How can a small protein hold a surface where oily side chains, charged groups and exposed backbone lie side by side? Hydrophobic groups favor burial, but any polar group buried with them needs a hydrogen-bonding partner. A HEPN domain-containing protein from Thermococcus poses this problem to a 63-residue minibinder. All structures and binding effects here are computed, not measured.

Target: MEVAKYSLWDMLDSLKGAEDRNDPSSGYLYHLALSRALEVYSKFLGVEIPPASKVCHLFGDKGFRKAYMFGEFPDREFVGLFLNALERSKAENLERVITHIFKRMGGFNINGWRLRTKALDSL

Starting binder: SKRESARFFYFLLKKDYGEDVAEKVLASEGVAPAEYTEDITIDAAIRFMEKHGVDESYFVNNN

Co-folded model of the target and the binder:
Amino acid sequence: MEVAKYSLWDMLDSLKGAEDRNDPSSGYLYHLALSRALEVYSKFLGVEIPPASKVCHLFGDKGFRKAYMFGEFPDREFVGLFLNALERSKAENLERVITHIFKRMGGFNINGWRLRTKALDSL
Amino acid sequence: SKRESARFFYFLLKKDYGEDVAEKVLASEGVAPAEYTEDITIDAAIRFMEKHGVDESYFVNNN
Repeated sequence: MEVAKYSLWDMLDSLKGAEDRNDPSSGYLYHLALSRALEVYSKFLGVEIPPASKVCHLFGDKGFRKAYMFGEFPDREFVGLFLNALERSKAENLERVITHIFKRMGGFNINGWRLRTKALDSL
Repeated sequence: SKRESARFFYFLLKKDYGEDVAEKVLASEGVAPAEYTEDITIDAAIRFMEKHGVDESYFVNNN
């Protein structure tokens, strides 16, 4: 759980840097991170991960969702944030998605984490 | 995954113990600063973690 939150935090941080540099990979990083966020949050909620090819329809179309036998995603605010992030590929929109799921998942503060080990004593 | 855990380990290593200690950890795995790439440093971090039995239980949150 917490390693997955760090991974998302790190991807968002990397994306912000790539956007600032106008790196051609920023769009690729954006969609990788958005996809990972959906996966992590779906697993946390204990629901089936919406397939990428159908996620817009499964989230946005009640008729399609019923026909596809897919349950309603149990967080409507996330659905709205996710669909906006799909439509507008800006780091701020991904950040809204990640901030939302972190809040729902018990929070994440990068500065509150520490490494506790004696393995370094011999160095 | 091992790589995700090692990325977090290396991040925390630098943050909590400083660049000098992180450099010593990588040197103990045969990696010098002139060789640093993400893949090389994370592979060395994995080796260090495996040798010393460092896993995710060593990542602590004081919230």

The binder's first helix lays F8, F11, L12 and L13 across a hydrophobic patch that includes target Y6, W9, W113 and L115. Binder residues 58 to 62 run alongside target residues 112 to 116, pairing backbone to backbone. Each mutant is made from the best design so far.

## Mutant 1: A32S, Y58D

For this binder, A32S with Y58D is predicted to hinder binding greatly. A32 has no steady target contact, while Y58, in a loop, packs against target R116 and T117 and shares a backbone hydrogen bond with R116. The mutant cannot be placed reliably on the target, so its contacts offer no explanation.

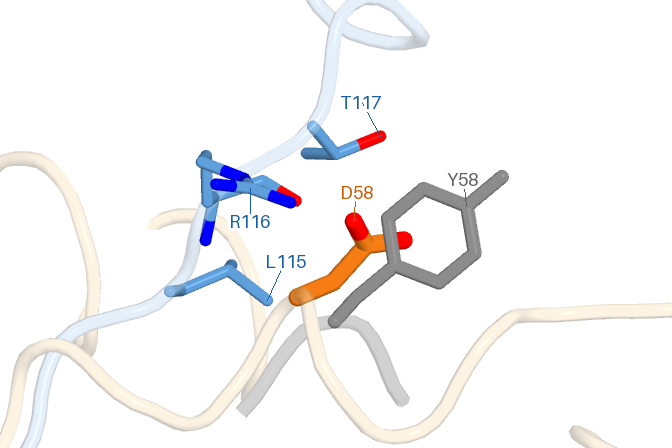
Y58D, overlaid on the earlier pose near target L115, R116 and T117, with the old side chain gray, the new one orange and target residues blue. Each close-up shows one of several predicted models, with close polar atoms joined by dashes; a bond that most other predictions lack is treated as absent in the text.

## Mutant 2: H52N, V60E

The H52N/V60E mutant is likely to bind far less avidly than the best design so far. H52, in the third helix, rests on target A119, and strand residue V60 pairs with the backbone of target R114. No dependable pose emerges. Glutamate might seem suited to target R114 and R116, but it favors strands less than valine does.

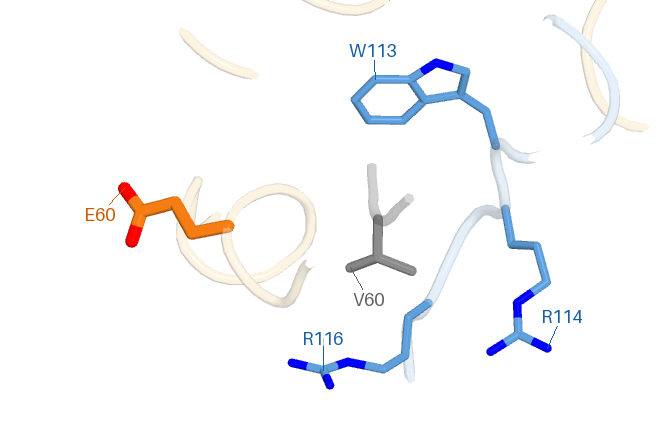
V60E, overlaid on the earlier pose near target W113, R114 and R116.

## Mutant 3: K15M, N61F

With K15M and N61F, the predicted strength of binding shrinks. Methionine cannot supply K15's hydrogen bond to the backbone of target W113. F61 gives up N61's packing on that tryptophan and only grazes target N109, while binder L12 loses touch with target L115. Both mutations add hydrophobicity without finding a surface to cover.

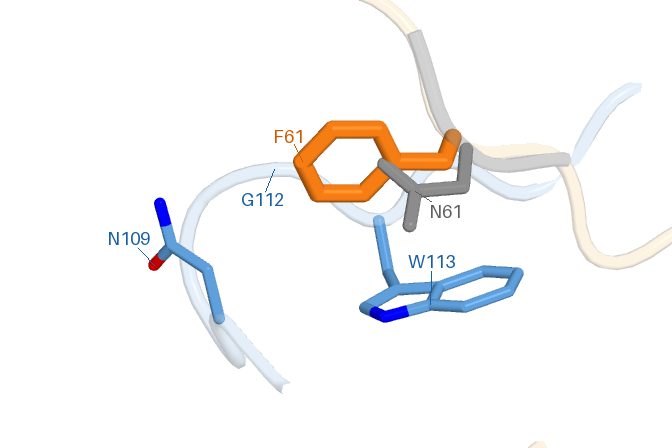
N61F with target N109, G112 and W113.

## Mutant 4: K15V, Y58S

In terms of predicted binding, K15V with Y58S is a large step backward, leaving the pose uncertain. Valine lacks the amine with which K15 reaches the backbone of target W113, and serine removes the ring beside target R116. Either could contribute.

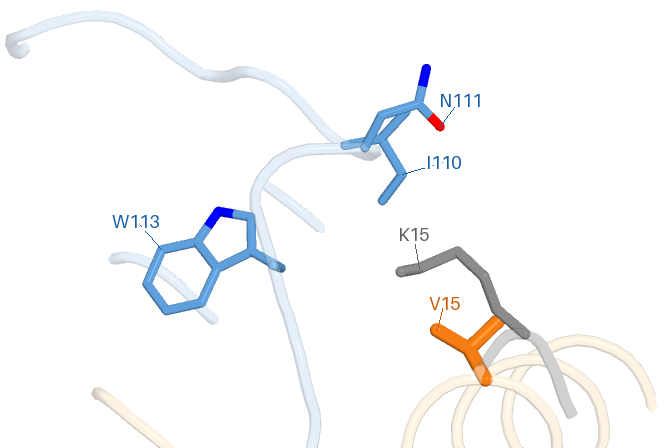
K15V, overlaid on the earlier pose near target I110, N111 and W113.

## Mutant 5: I46V, N62V

Versus the best design so far, I46V with N62V is predicted to bind better, and both are carried forward. Position 46, in the third helix, makes no steady target contact either way. V62 keeps the backbone hydrogen bond to target G112 and adds packing against G112 and R114. A branched nonpolar side chain plausibly suits this end of the pairing, though I46V may contribute indirectly.

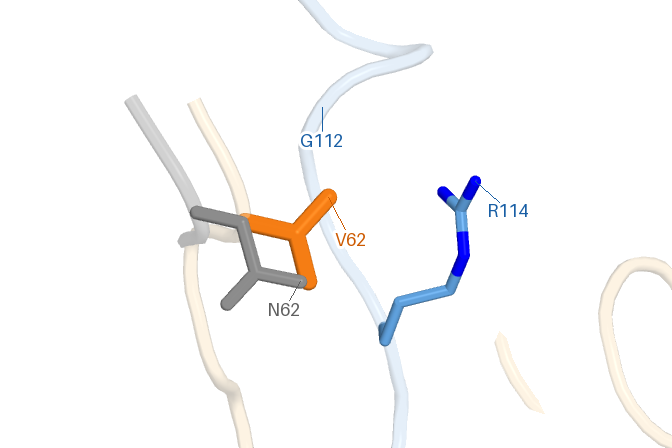
N62V with target G112 and R114.

## Mutant 6: F8Y, L13D

For this binder, F8Y with L13D is expected to hinder binding severely, and no reliable complex results. F8 nestles among target V3, Y6 and W113, while L13 covers target L115 and L120. A hydroxyl and a carboxylate would probably be costly to strip of water in these oily surroundings.

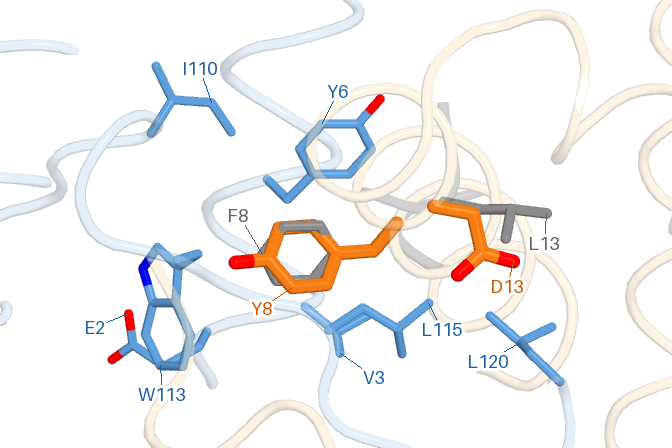
L13D and F8Y, overlaid on the earlier pose near target V3, Y6, W113, L115 and L120.

## Mutant 7: R7E, Y17W

The R7E/Y17W mutant is likely to bind much less avidly. Position 7 only brushes target Y6, whatever its charge. At the end of the first helix, Y17 packs on target L115 and L120 and hydrogen-bonds to the L115 backbone. W17 touches target T117 and L120 but loses L115, possibly the main cost. Target V3 also exchanges contact with binder F8 for binder E4.

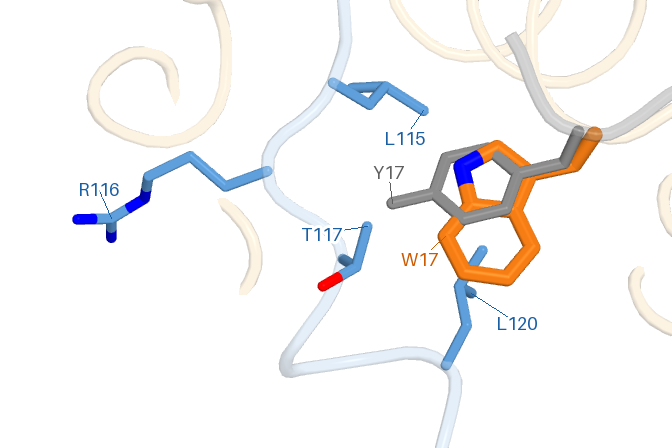
Y17W with target L115, R116, T117 and L120.

## Mutant 8: F8L, H52N

With F8L and H52N, modelled binding strength falls sharply, and the pose becomes unreliable. Leucine is still hydrophobic but may fill the space beside target Y6 and W113 less well than a ring. However, H52N, facing target A119, also appears in mutant 2 and could be responsible.

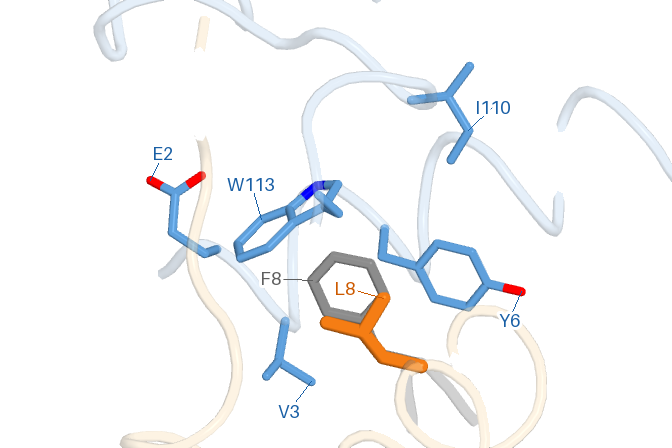
F8L with target V3, Y6, I110 and W113.

## Mutant 9: F8D, F11L

In predicted binding, F8D with F11L is a major setback, with no trustworthy pose. F11 lies against target Y6, W9 and I110, so F8 and F11 both meet aromatic partners. Removing both rings and adding a charge probably undermines this cluster.

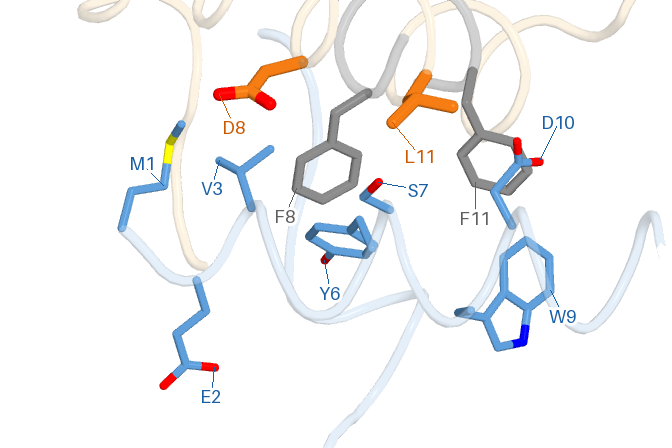
F8D and F11L with target V3, Y6, S7 and W9.

## Mutant 10: L12F, L13H

Versus the best design so far, L12F with L13H is predicted to bind far worse. L12 fits against target W113 and L115, and L13 against target L115 and L120. Phenylalanine may crowd the patch and histidine may be too polar, but the uncertain pose cannot confirm either idea.

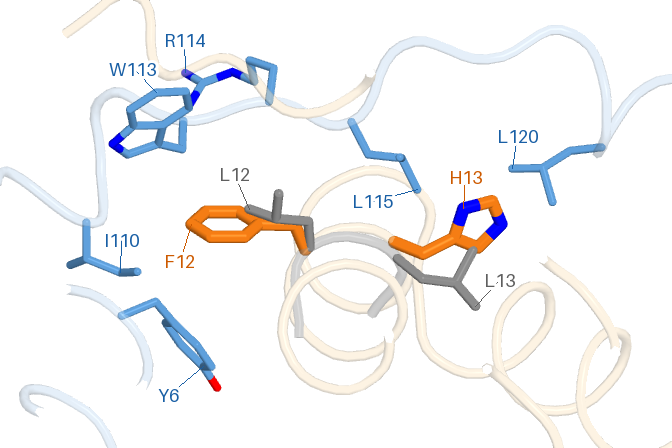
L12F and L13H, overlaid on the earlier pose near target W113, L115 and L120.

## Mutant 11: D16W, Y58H

For this binder, D16W with Y58H is computed to hinder binding strongly, leaving no clear placement. D16, in the first helix, lies against target R114 and hydrogen-bonds to the backbone of target L115. A bulky indole may not fit there, although the new ring beside target R116 is not tested separately.

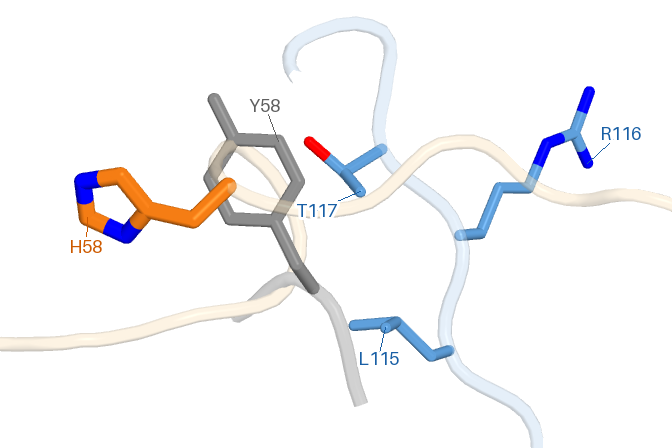
Y58H, overlaid on the earlier pose near target L115, R116 and T117.

## Mutant 12: E4V, V60T

The E4V/V60T mutant is likely to bind far less avidly and has no settled pose. E4, early in the first helix, forms a salt bridge with target R36 and a hydrogen bond with target S7, both impossible for valine's side chain. Threonine preserves V60's shape beside target R116, making E4V the likelier, though unproven, cause.

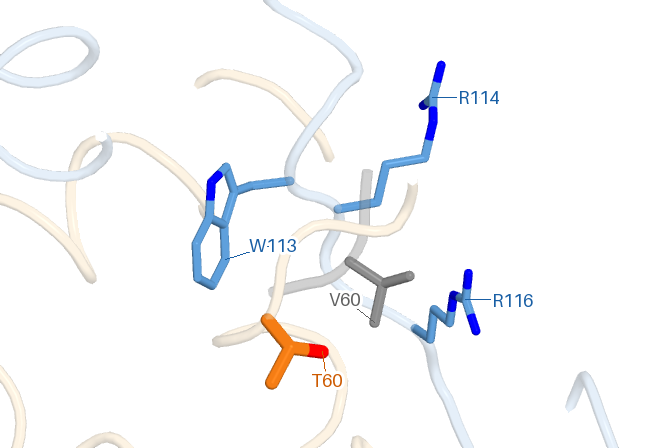
V60T with target W113, R114 and R116.

## Mutant 13: S5E, V60Y

With S5E and V60Y, expected binding strength drops steeply. S5 only skims target V3, while V60 sits within the backbone pairing. The new charge or the bulky ring could disturb the fit, but the modelled complex is too uncertain to say.

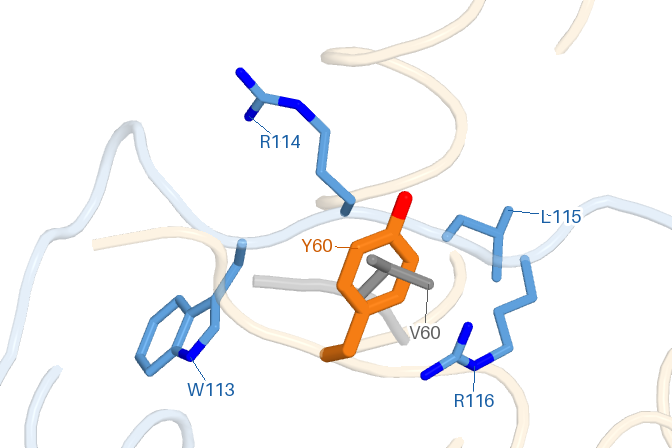
V60Y with target W113, R114, L115 and R116.

## Mutant 14: E56K, Y58L

In terms of predicted binding, E56K with Y58L is a long step backward, with no credible pose. Loop residue E56 packs on target V3, and Y58 on target R116 and T117. Reversing a charge near the target's arginines might be unfavorable, but the old contacts do not establish this.

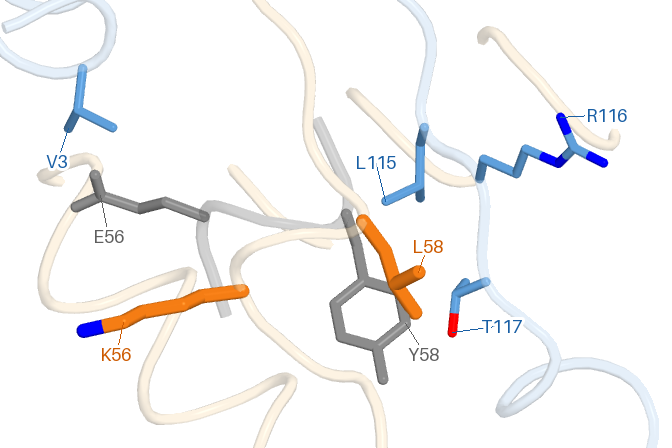
Y58L and E56K, overlaid on the earlier pose near target V3, R116 and T117.

## Mutant 15: Y58D, V62I

Versus the best design so far, Y58D with V62I is predicted to bind better, and both are retained. D58 loses packing on target R116 but keeps its backbone hydrogen bond and its contact with target T117. I62 meets target G112 and R114 as valine does. Nearby arginines may favor the acid, though no salt bridge appears. Given mutant 1, the effect of Y58D seems to depend on the accompanying sequence.

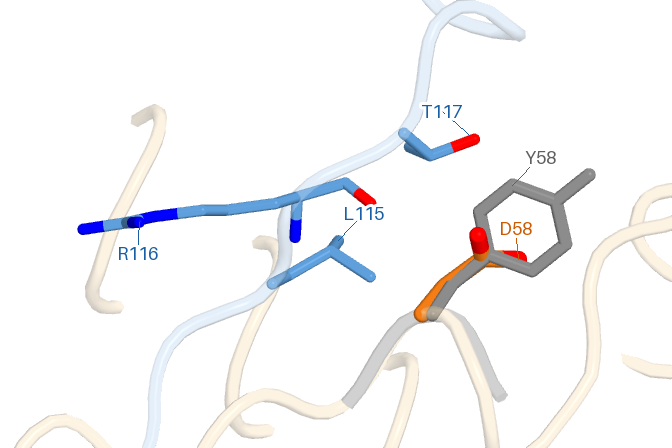
Y58D with target L115, R116 and T117.

## Mutant 16: F11Y, E38D

For this binder, F11Y with E38D is predicted to help binding, and both are kept. Y11 preserves the ring's packing on target Y6, W9 and I110, while position 38, in the third helix, still has no steady target contact. The hydroxyl is evidently tolerated, but unchanged contacts do not explain the gain.

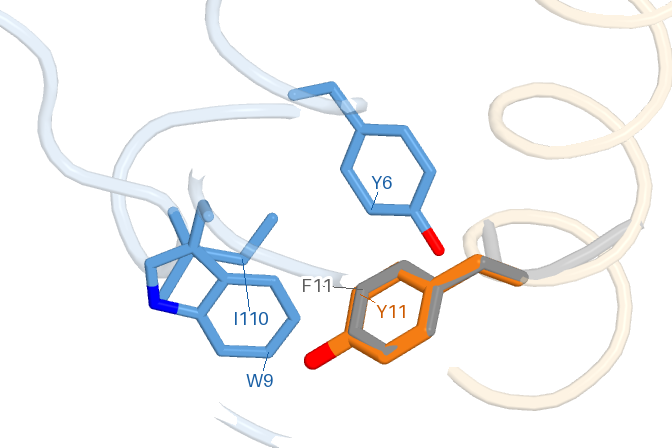
F11Y with target Y6, W9 and I110.

## Mutant 17: D16T, I62V

The D16T/I62V mutant is likely to bind about as well as the best design so far and is not adopted. T16 keeps the hydrogen bond to the backbone of target L115, packing on that residue instead of R114. V62 retains the contacts of I62. Binder L12 now touches target R114, and binder K15 gains hydrogen bonds to the backbone of target I110 and N111, without a net benefit.

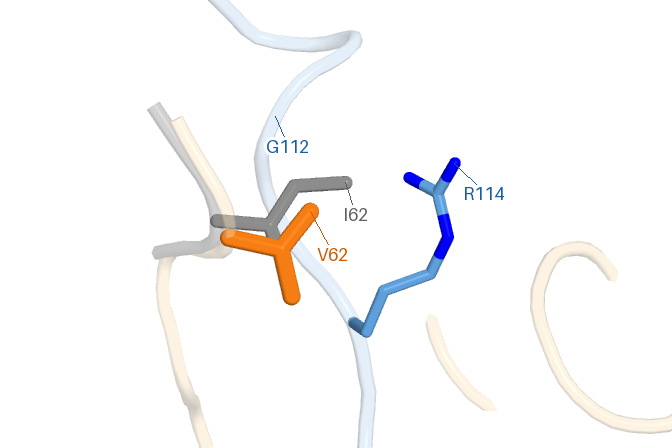
I62V with target G112 and R114.

## What the target asks of a binder

The best design is mutant 16, which differs from the start by F11Y, E38D, I46V, Y58D and N62I. It is predicted to bind far better than the start, with a confidently modelled interface.

Final binder: SKRESARFFYYLLKKDYGEDVAEKVLASEGVAPAEYTDDITIDAAVRFMEKHGVDESDFVNIN

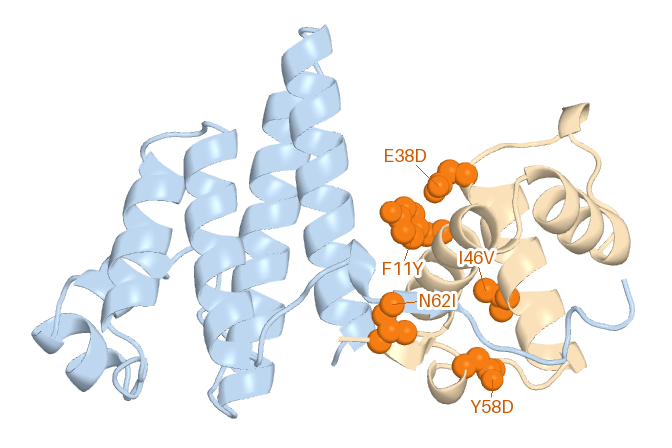
The final complex, with the target pale blue, the binder pale orange and side chains that differ from the start as orange spheres.

Because every mutation comes paired with another, preferences at single positions are inferences. The predictions favor a hydrophobic first helix, with phenylalanine at 8, tyrosine or phenylalanine at 11, and leucines at 12 and 13 covering target Y6, W9, W113, L115 and L120. Around it they favor polar anchors: E4 for target R36 and S7, and K15, Y17 and a small hydrogen-bonding residue at 16 for the exposed target backbone.

They also favor keeping the backbone pairing from binder 58 to 62, with valine at 60 and valine or isoleucine at 62. Position 58 can do without a ring, accepting aspartate in the later sequence, and H52 is best left against target A119. The changes to avoid are adding polarity at 8 or 13, adding bulk at 12, 16 or 17, and trading the polar anchors for hydrophobic side chains.